The target is a nitroreductase from the Terrabacteria group.

Target sequence: MAEDLPALNKDQIESAQYVIALFSDTDLVQRARKIARIGSKNLPDDMIGYFMETLPARFADFDEQTKGEYLALNAGLVAMNLVLALTDQGISSNIILGFDKTKTNTILDIDERFRPELLITVGYTDEKIEPSYRLPVDEIIEER

Starting minibinder sequence: MLQDVLIVIVSPDDDDDPYRVVAVVDDDDDDVMAVSVLIPDGRLVLELYDSEGRLKKRYVLDPR

Predicted structure:
């Protein structure tokens, strides 16, 4: 079988100039250390070590539901920043949530530590109607 | 702003390999805070900034 992503969105993926597959990093302790480092940039060096220990411990206390919610929310915020940047440049994009996430790491050769969250198609699906979207759709869509 | 995510860029420009990964953007540098995305003239450009707004890393991908 040559197709390894949900068939519903296959034409969009193959018609895009690029596809961004966005993964969250499930290692919350390492993420917490990065957050603490950013927030403590103006702190004395001896206080940074203390901060780096306390903040990761708080993230380590997340139960699995809270962890999943936090990861998905963060990925969604990143995705919206990407989409807004693309839209500001006049480039079409589409967020795809309905794909087989159980196969994505293998297909893209990405470590299972990373959780696939969403896909973003970039470019080209700005509707060259002729390739896969012929009459009567061409007659419905106004040409500009 | 951005927590560590992995940005994987796929180019579907080969009918025999439509899931070809052309870049993996891993921002585990210790002071990257923001990401911006541009596509000037068909090139995908990712720019990573630190908390002081300085450009730390820039990826430029041509369409092919």
């Amino acid at each position: 079988m040559a197709e390894d992503l949900p068939a519903l969105n296959k034409d969009q993926i193959e018609s895009a100039q690029y596809v961004i597959a966005l993964f969250s990093d499930t290692d919350l302790v390492q993420r917490a250390r990065k957050i603490a480092r950013i927030g403590s940039k103006n702190l004395p060096d001896d206080m940074i070590g203390y901060f780096m220990e306390t903040l990761p411990a708080r993230f380590a206390d997340f139960d699995e539901q809270t962890k999943g919610e936090y990861l998905a929310l963060n990925a969604g915020l990143v995705a919206m920043n990407l989409v807004l940047a693309l839209t500001d440049q006049g480039i079409s994009s589409n967020i795809i949530l309905g794909f087989d996430k159980t196969k994505t790491n293998t297909i893209l050769d990405i470590d299972e530590r990373f959780r696939p969250e969403l896909l973003i198609t970039v470019g080209y699906t700005d509707e060259k109607i002729e390739p896969s979207y012929r009459l009567p759709v061409d007659e419905i869509i106004e040409e500009r | 702003m951005l927590q560590d995510v992995l940005i994987v860029i796929v180019s579907p420009d080969d009918d025999d390999d439509p899931y070809r990964v052309v870049a993996v953007v891993d921002d585990d540098d210790d002071d990257v805070m923001a990401v911006s995305v541009l596509i000037p003239d068909g090139r995908l450009v990712l720019e990573l900034y630190d908390s002081e707004g300085r450009l730390k890393k820039r990826y430029v991908l041509d369409p092919r």

All structures and outcomes below are computed rather than measured, and real binding may differ.

The first variant of the binder is D4E+V8A+D30E+I39Y. Binder Val8 pairs its backbone with target Ala21 and lies against target Phe23 and Ile110. Binder Asp30 meets target Arg37, binder Ile39 meets target Ile91, and binder Asp4 makes only marginal contact. Predicted affinity is far lower, and the starting design remains the incumbent. No reliable pose emerges. Shortening Val8 may leave a hydrophobic gap, but the mutations cannot be judged separately.

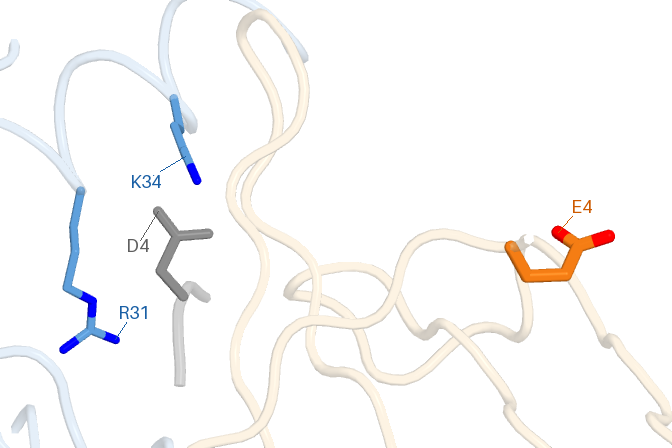
D4E, overlaid on the starting pose near target Arg31 and Lys34, with the old side chain gray, the new one orange and target residues blue. Here and below, any dashes link polar atoms that lie close in one sampled model; the text counts only contacts that most of the models share.

L2I+Q3N+D4N alters the binder's N-terminal loop, where Leu2 rests on target Val78, Gln3 hydrogen-bonds through its backbone to target Asn74, and Asp4 grazes target Asp25, Arg31 and Asn74. The variant is predicted to improve binding and becomes the incumbent. Ile2 stays on target Val78, while Asn3 shifts to target Arg31 and Ile35. Asn4 forms a backbone pairing with target Asp25 and a hydrogen bond to target Tyr70, and binder Asp26 gains a salt bridge to target Arg31. Removing a negative charge near target Asp25 may help the strand pairing extend, though no mutation is isolated.

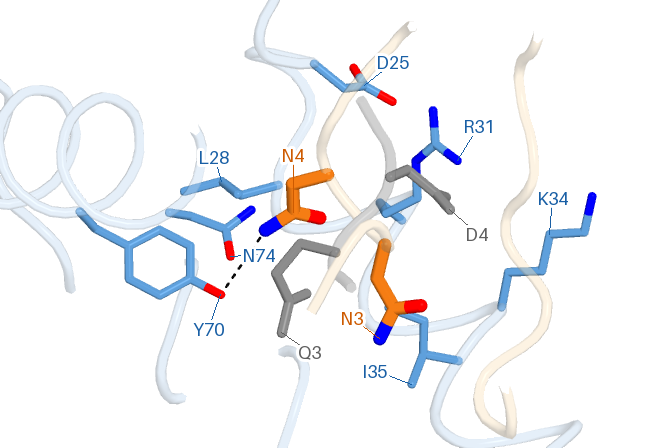
D4N and Q3N with target Asp25, Arg31, Ile35, Tyr70 and Asn74.

In V5W+D30F+S36A+V37L, the binder residues replaced are Val5, on target Leu22 and Val78; Asp30, now beside target Ile35 and Ile38; Ser36, at the fringe of target Ala85; and Val37, on target Leu82, Ala85 and Leu86. The set is predicted to stabilize the complex and is carried forward. Trp5 retains target Val78, Phe30 lies against target Ile35, Leu43 and Phe51, and Ala36 makes little contact. Leu37 reaches target Ile20 and Val122, preserving a backbone hydrogen bond to target Gln89. Larger nonpolar side chains probably suit these hydrophobic surfaces, particularly where one replaces a carboxylate.

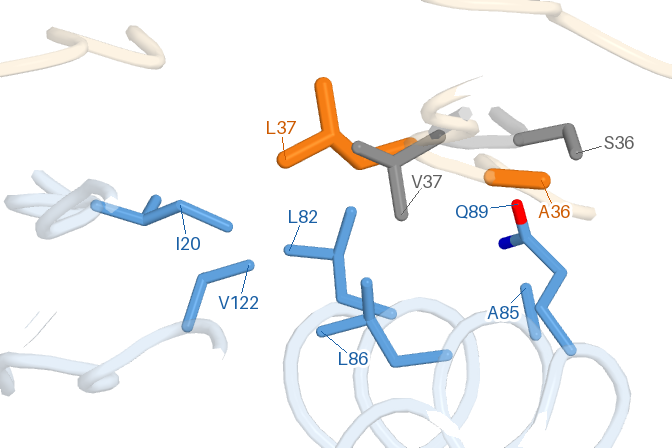
V37L and S36A with target Ile20, Leu82, Ala85, Leu86, Gln89 and Val122.

N3E+L6Y+M33L changes two lightly engaged binder residues, Asn3 and Met33, together with Leu6, which pairs with the backbone of target Phe23 and sits among target Phe23, Ile110 and Phe114. The combination is computed to be strongly unfavorable, with no dependable placement of the binder. Tyrosine may be too bulky or polar for the site that leucine fills.

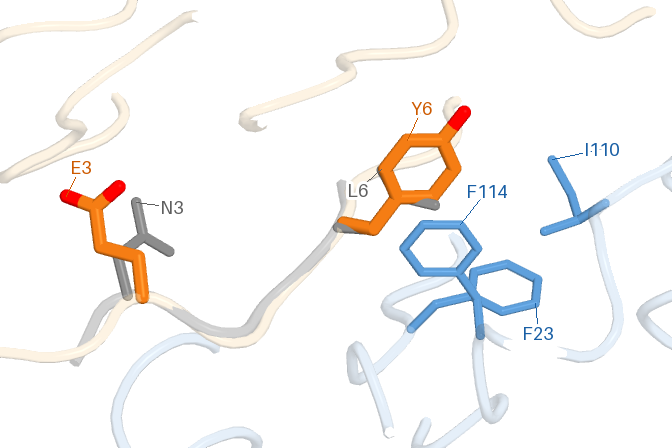
L6Y and N3E, shown with target Phe23, Ile110 and Phe114.

The next variant is D16T+Y19H+F30E+L37D. Binder Asp16 has no persistent partner, and binder Tyr19 touches target Asp4, Leu5 and Ile107. Binder Phe30 and Leu37 occupy their newly acquired hydrophobic sites. This variant is predicted to bind much more weakly. His19 keeps target Ile107, but Glu30 only brushes target Ile35, and Asp37 leaves target Ile20 and Val122. Placing carboxylates at two nonpolar sites is a likely cause.

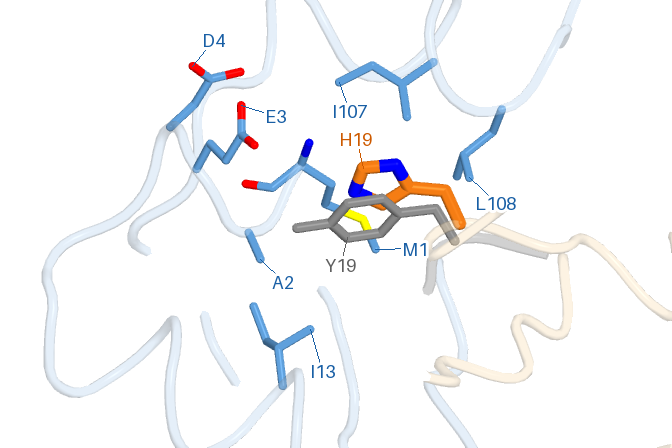
Y19H near the target's N-terminal residues, Ile13, Ile107 and Leu108.

S11N+A36V+L37I replaces binder Ser11, which rests on target Tyr18; binder Ala36, which skims target Leu82 and Ala85; and binder Leu37, which reaches target Ile20 and Val122. Despite the modest chemical changes, predicted affinity is much lower. Asn11 loses target Tyr18, Val36 meets target Ala85, and Ile37 moves to target Leu82 and Leu86. Adjacent β-branched residues may seat this strand differently, suggesting that shape matters as well as hydrophobicity.

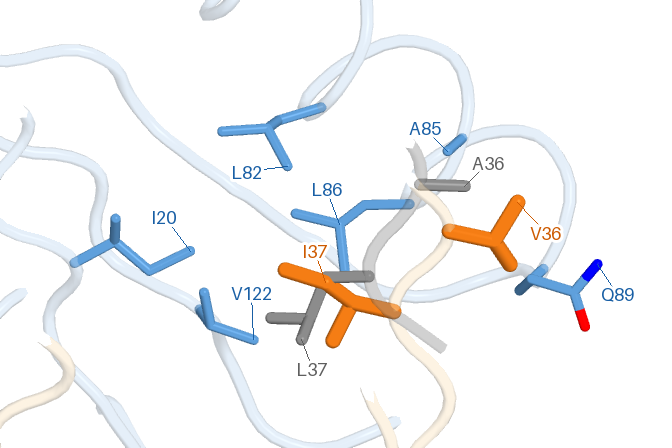
L37I and A36V with target Ile20, Leu82, Ala85, Leu86 and Val122.

Binder Ile2 now lies against target Arg31, Ile35 and Phe59, and binder Asp28 forms a salt bridge with target Lys34. I2L+D28E+L37D+I39L changes both, along with binder Leu37 and Ile39, the latter contacting target Tyr18, Gln89 and Ile91. The variant is predicted to destabilize the complex severely. Leu2 and Glu28 both broaden their contacts, but Asp37 again gives up target Ile20 and Val122, and Leu39 disengages. The losses at these two positions appear to outweigh the local gains.

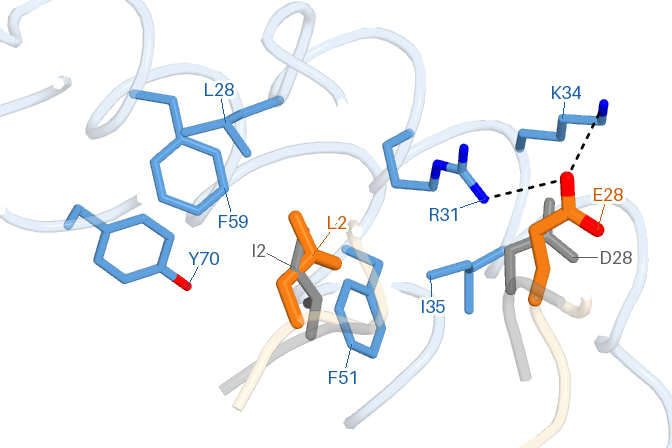
I2L and D28E with target Leu28, Arg31, Lys34, Ile35 and Phe59.

I2F+W5I+V8L+D26E affects binder Ile2 at target Ile35 and Phe59, binder Trp5 at target Val78, binder Val8 at target Phe23 and Ile110, and the salt bridge from binder Asp26 to target Arg31. It is predicted to impair binding greatly, and its pose is unresolved. Each mutation preserves hydrophobicity or charge, so altered size and shape are plausible causes.

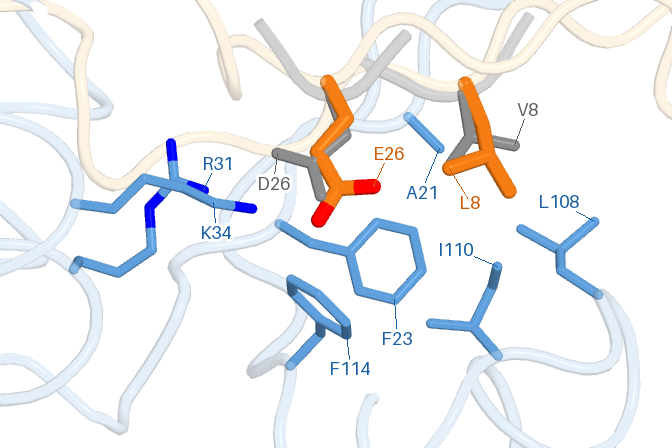
V8L and D26E with target Ala21, Phe23, Arg31, Lys34 and Ile110.

N4D+F30Y restores the original aspartate at binder Asn4, which pairs with target Asp25, and adds a hydroxyl to binder Phe30, which contacts target Ile35, Leu43 and Phe51. The pair is computed to be highly unfavorable. Asp4 keeps the backbone pairing and hydrogen-bonds to target Asn74, whereas Tyr30 has no lasting contact. The hydroxyl may fit the nonpolar patch poorly, although the restored charge could also contribute.

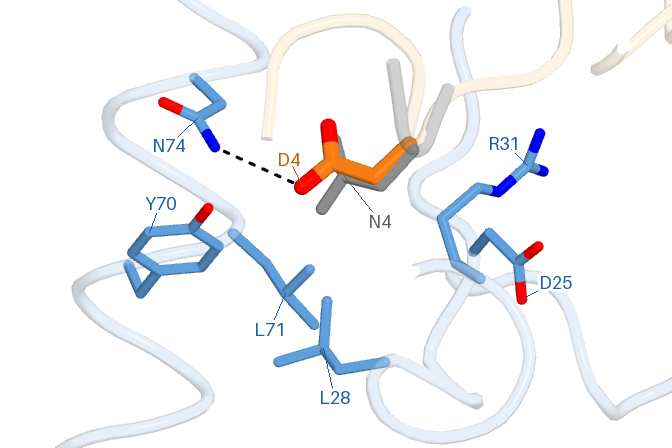
N4D with target Asp25, Leu28, Tyr70, Leu71 and Asn74.

In I2V+V21I+D26E+L38F, the affected binder residues are Ile2 near target Ile35, Val21 on target Leu108, Asp26 paired with target Arg31, and Leu38 on target Gln89. Predicted affinity is markedly lower. Val2, Ile21 and Phe38 keep their predecessors' partners, but Glu26 loses the salt bridge. The longer side chain may misplace the charge, though smaller losses elsewhere leave the cause uncertain.

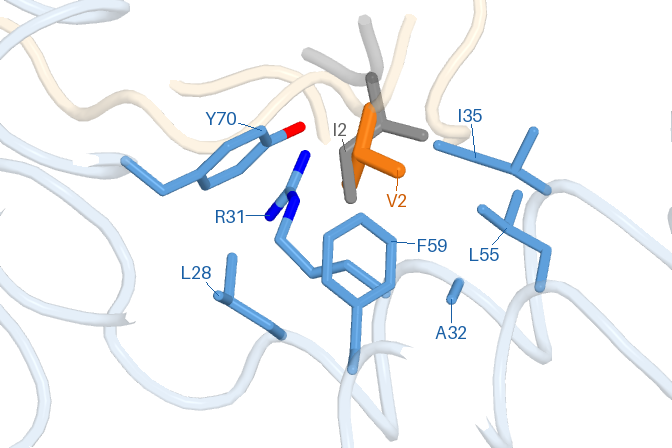
I2V with target Arg31, Ala32, Ile35 and Phe59.

L6F+V8G+D28M+L38K changes binder Leu6 and Val8, which share target Phe23 and Ile110, as well as binder Asp28 at target Lys34 and binder Leu38 at target Gln89. The variant is predicted to bind far more weakly and yields no credible pose. Glycine removes a packing side chain and tends to weaken strands, while methionine cannot form a salt bridge. Either could matter, as could the bulk of Phe6.

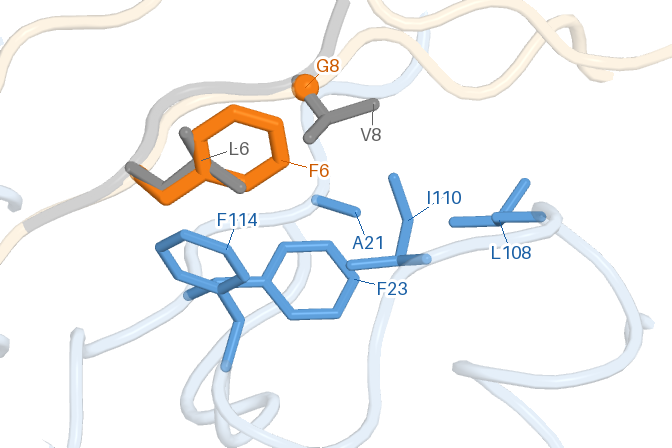
L6F and V8G with target Ala21, Phe23, Leu108, Ile110 and Phe114.

L6P+D17Y combines a change at binder Leu6, backbone-paired with target Phe23, with one at binder Asp17, which has no regular target contact. It is predicted to destabilize the complex greatly, leaving the binding mode undefined. Proline lacks an amide hydrogen and fits poorly within strands, so disrupted pairing is the likely explanation.

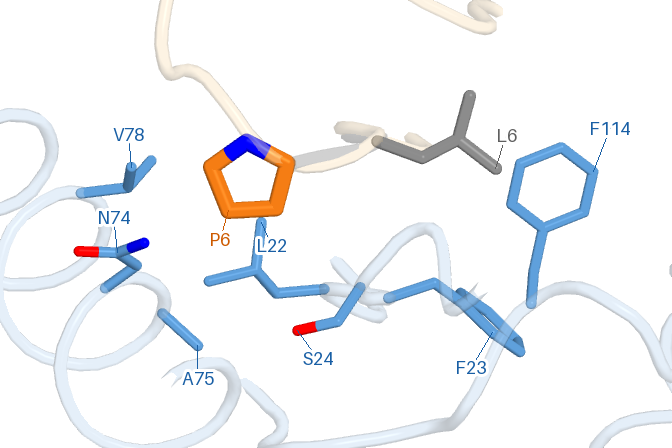
L6P with target Leu22, Phe23, Ser24, Val78 and Phe114.

L6E+A36G+L44V replaces binder Leu6 in its hydrophobic site, the weakly engaged binder Ala36, and binder Leu44, which lies on target Tyr18. The result is computed to be very unfavorable, again without a trustworthy pose. A carboxylate among target Phe23, Ile110 and Phe114 would be costly to bury. All the Leu6 replacements so far are consistent with a need for a medium aliphatic side chain, though each comes with other mutations.

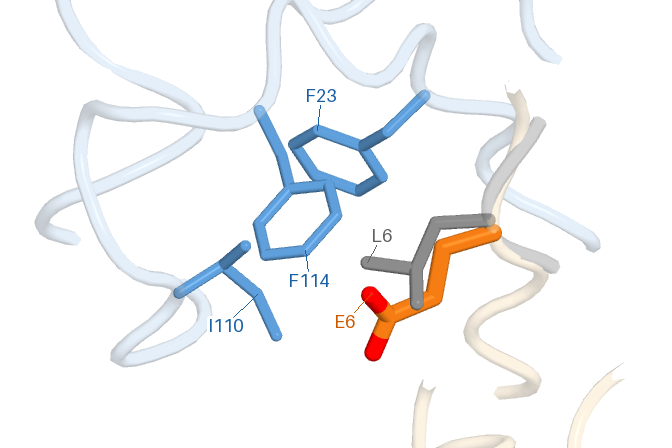
L6E with target Phe23, Ile110 and Phe114.

F30L+L46F exchanges residue types between binder Phe30, on target Ile35, Leu43 and Phe51, and binder Leu46, which hardly reaches target Leu82. Predicted affinity is essentially unchanged, and the incumbent stays. Leu30 keeps the same partners, while Phe46 makes no sustained contact. The patch seems to accept a nonpolar side chain without requiring an aromatic ring.

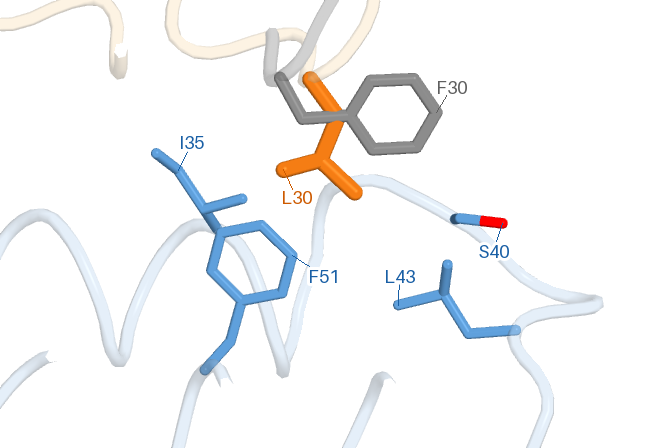
F30L with target Ile35, Ser40, Leu43 and Phe51.

F30L recurs in I2V+V10T+F30L+L38W. Binder Val10 pairs with the backbone of target Val19 and contacts target Val19 and Leu108, while binder Ile2 and Leu38 adjoin target Ile35 and Gln89, respectively. This combination is predicted to impair binding sharply. Thr10 retains the pairing but loses the nonpolar contacts, Val2 slips from target Ile35, and Trp38 stays on target Gln89. Leu30 now disengages, so its fit apparently depends on the other residues. Reduced hydrophobic packing at several sites may explain the result.

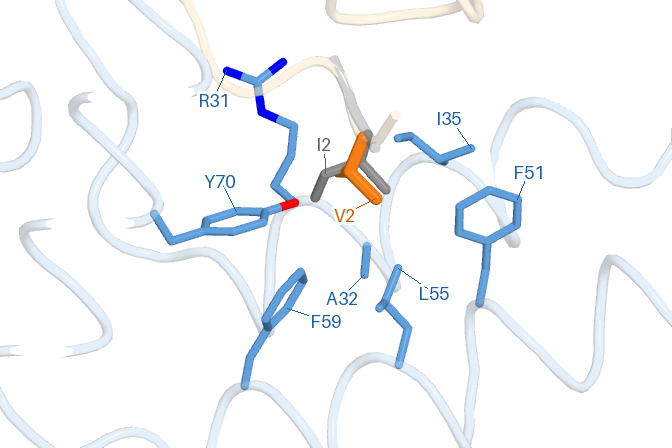
I2V with target Arg31, Ile35, Leu55 and Phe59.

V10L+S11A+Y19F makes binder Val10 larger at target Val19 and Leu108, and removes hydroxyls from binder Ser11, on target Tyr18, and binder Tyr19, hydrogen-bonded to the backbone of target Leu5. The variant is computed to be about neutral and is not adopted. Leu10 and Ala11 preserve the existing contacts, and Phe19 relocates to target Ile13, Glu14 and Val19. Neither hydroxyl appears essential in this setting.

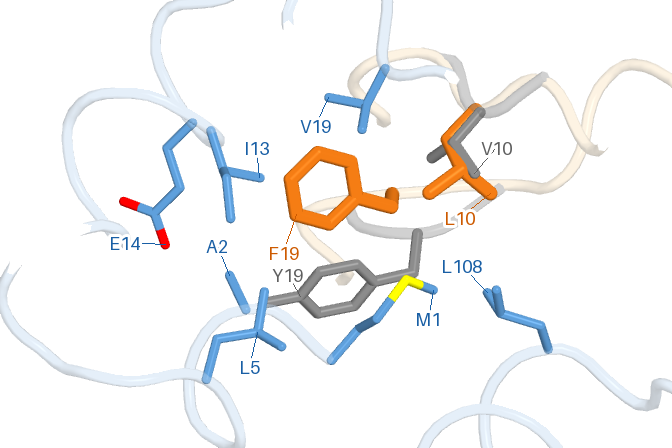
Y19F and V10L with target Leu5, Ile13, Glu14, Val19 and Leu108.

P12R+E47D replaces binder Pro12, loosely adjacent to target Ile13, Glu14 and Ala16 through Tyr18, and binder Glu47, which has no consistent partner. The variant is predicted to bind far more tightly and becomes the incumbent. Arg12 pairs its backbone with target Gln17, hydrogen-bonds to the backbone of target Ile13, and lies along target Ala16 through Val19. Asp47 remains unengaged. The contacts point to Arg12, whose backbone amide can extend the strand pairing where proline's nitrogen cannot, but it is not tested alone.

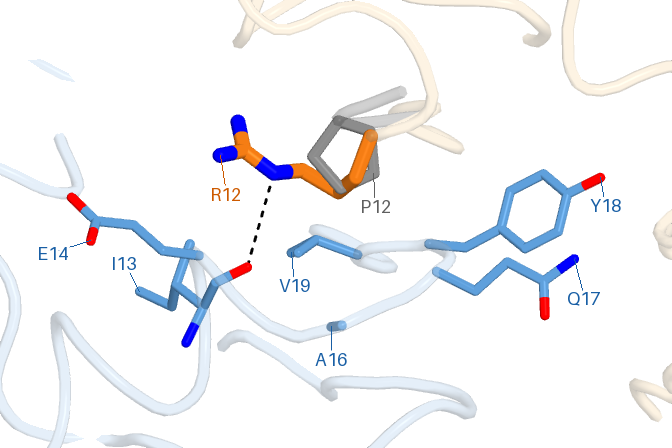
P12R with target Ile13, Glu14, Ala16, Gln17, Tyr18 and Val19.

M33L+A36K+S51R changes binder Met33, barely in reach of target Asn81; binder Ala36, now on target Leu86; and binder Ser51, which lacks a stable contact. Predicted affinity is far lower. Leu33 and Arg51 add no contacts, Lys36 loses target Leu86, and binder Ala34 loses a backbone hydrogen bond to target Asn81. A long, charged side chain may displace this strand from the nonpolar helix face.

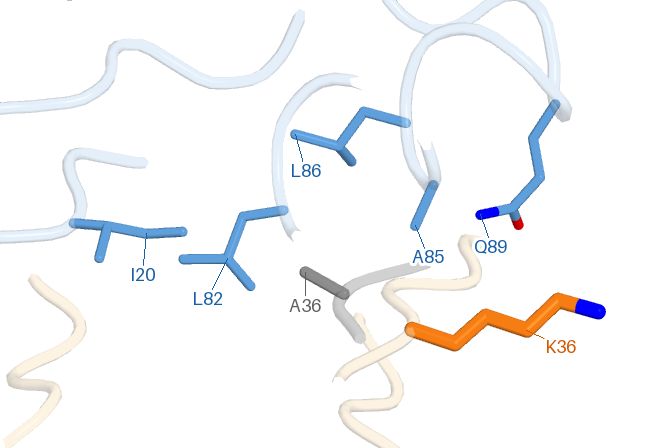
A36K with target Ile20, Leu82, Ala85, Leu86 and Gln89.

The best design overall carries L2I+Q3N+D4N, V5W+D30F+S36A+V37L and P12R+E47D. Its interface is modelled with confidence, and its predicted affinity is far higher than that of the starting design.

Final sequence: MINNWLIVIVSRDDDDDPYRVVAVVDDDDFDVMAVALLIPDGRLVLDLYDSEGRLKKRYVLDPR

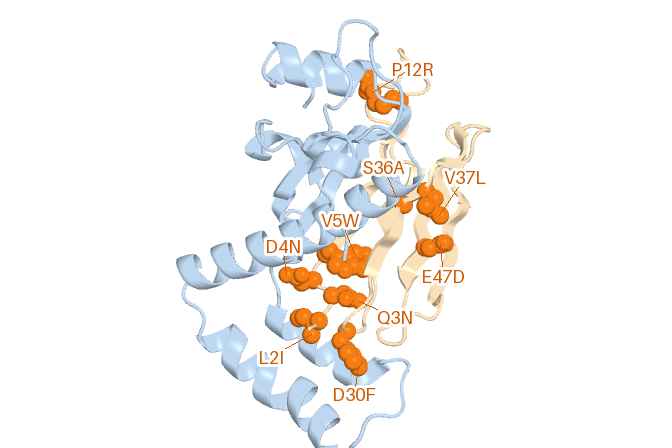
The final complex, with the target pale blue, the binder pale orange and side chains that differ from the start as orange spheres.

The predictions favor a binder that extends the target's sheet, with binder residues 4, 6, 8, 10 and 12 pairing along the backbones of target Asp25, Phe23, Ala21, Val19 and Gln17. Medium aliphatic side chains suit the middle of this strand: binder Leu6 and Val8 against target Phe23 and Ile110, and valine or leucine at binder position 10 against target Val19 and Leu108. Asparagine at 4 and arginine at 12 complete its ends.

Around the strand, the favored binder residues are Ile2 and Phe30 near target Ile35, Trp5 on target Val78, and Asp26 and Asp28 facing target Arg31 and Lys34. A small binder Ala36 sits on target Leu86. Binder Leu37 is also retained, although in the final model it contacts target Gln89, with binder Leu38 reaching target Tyr18 and Ile91.

The predictions disfavor proline or glycine within the paired strand, aromatic or charged residues at binder position 6, polar groups at 10 and 30, charges at 36 and 37, and lengthening Asp26. Because every variant combines mutations, these preferences are inferences about individual positions.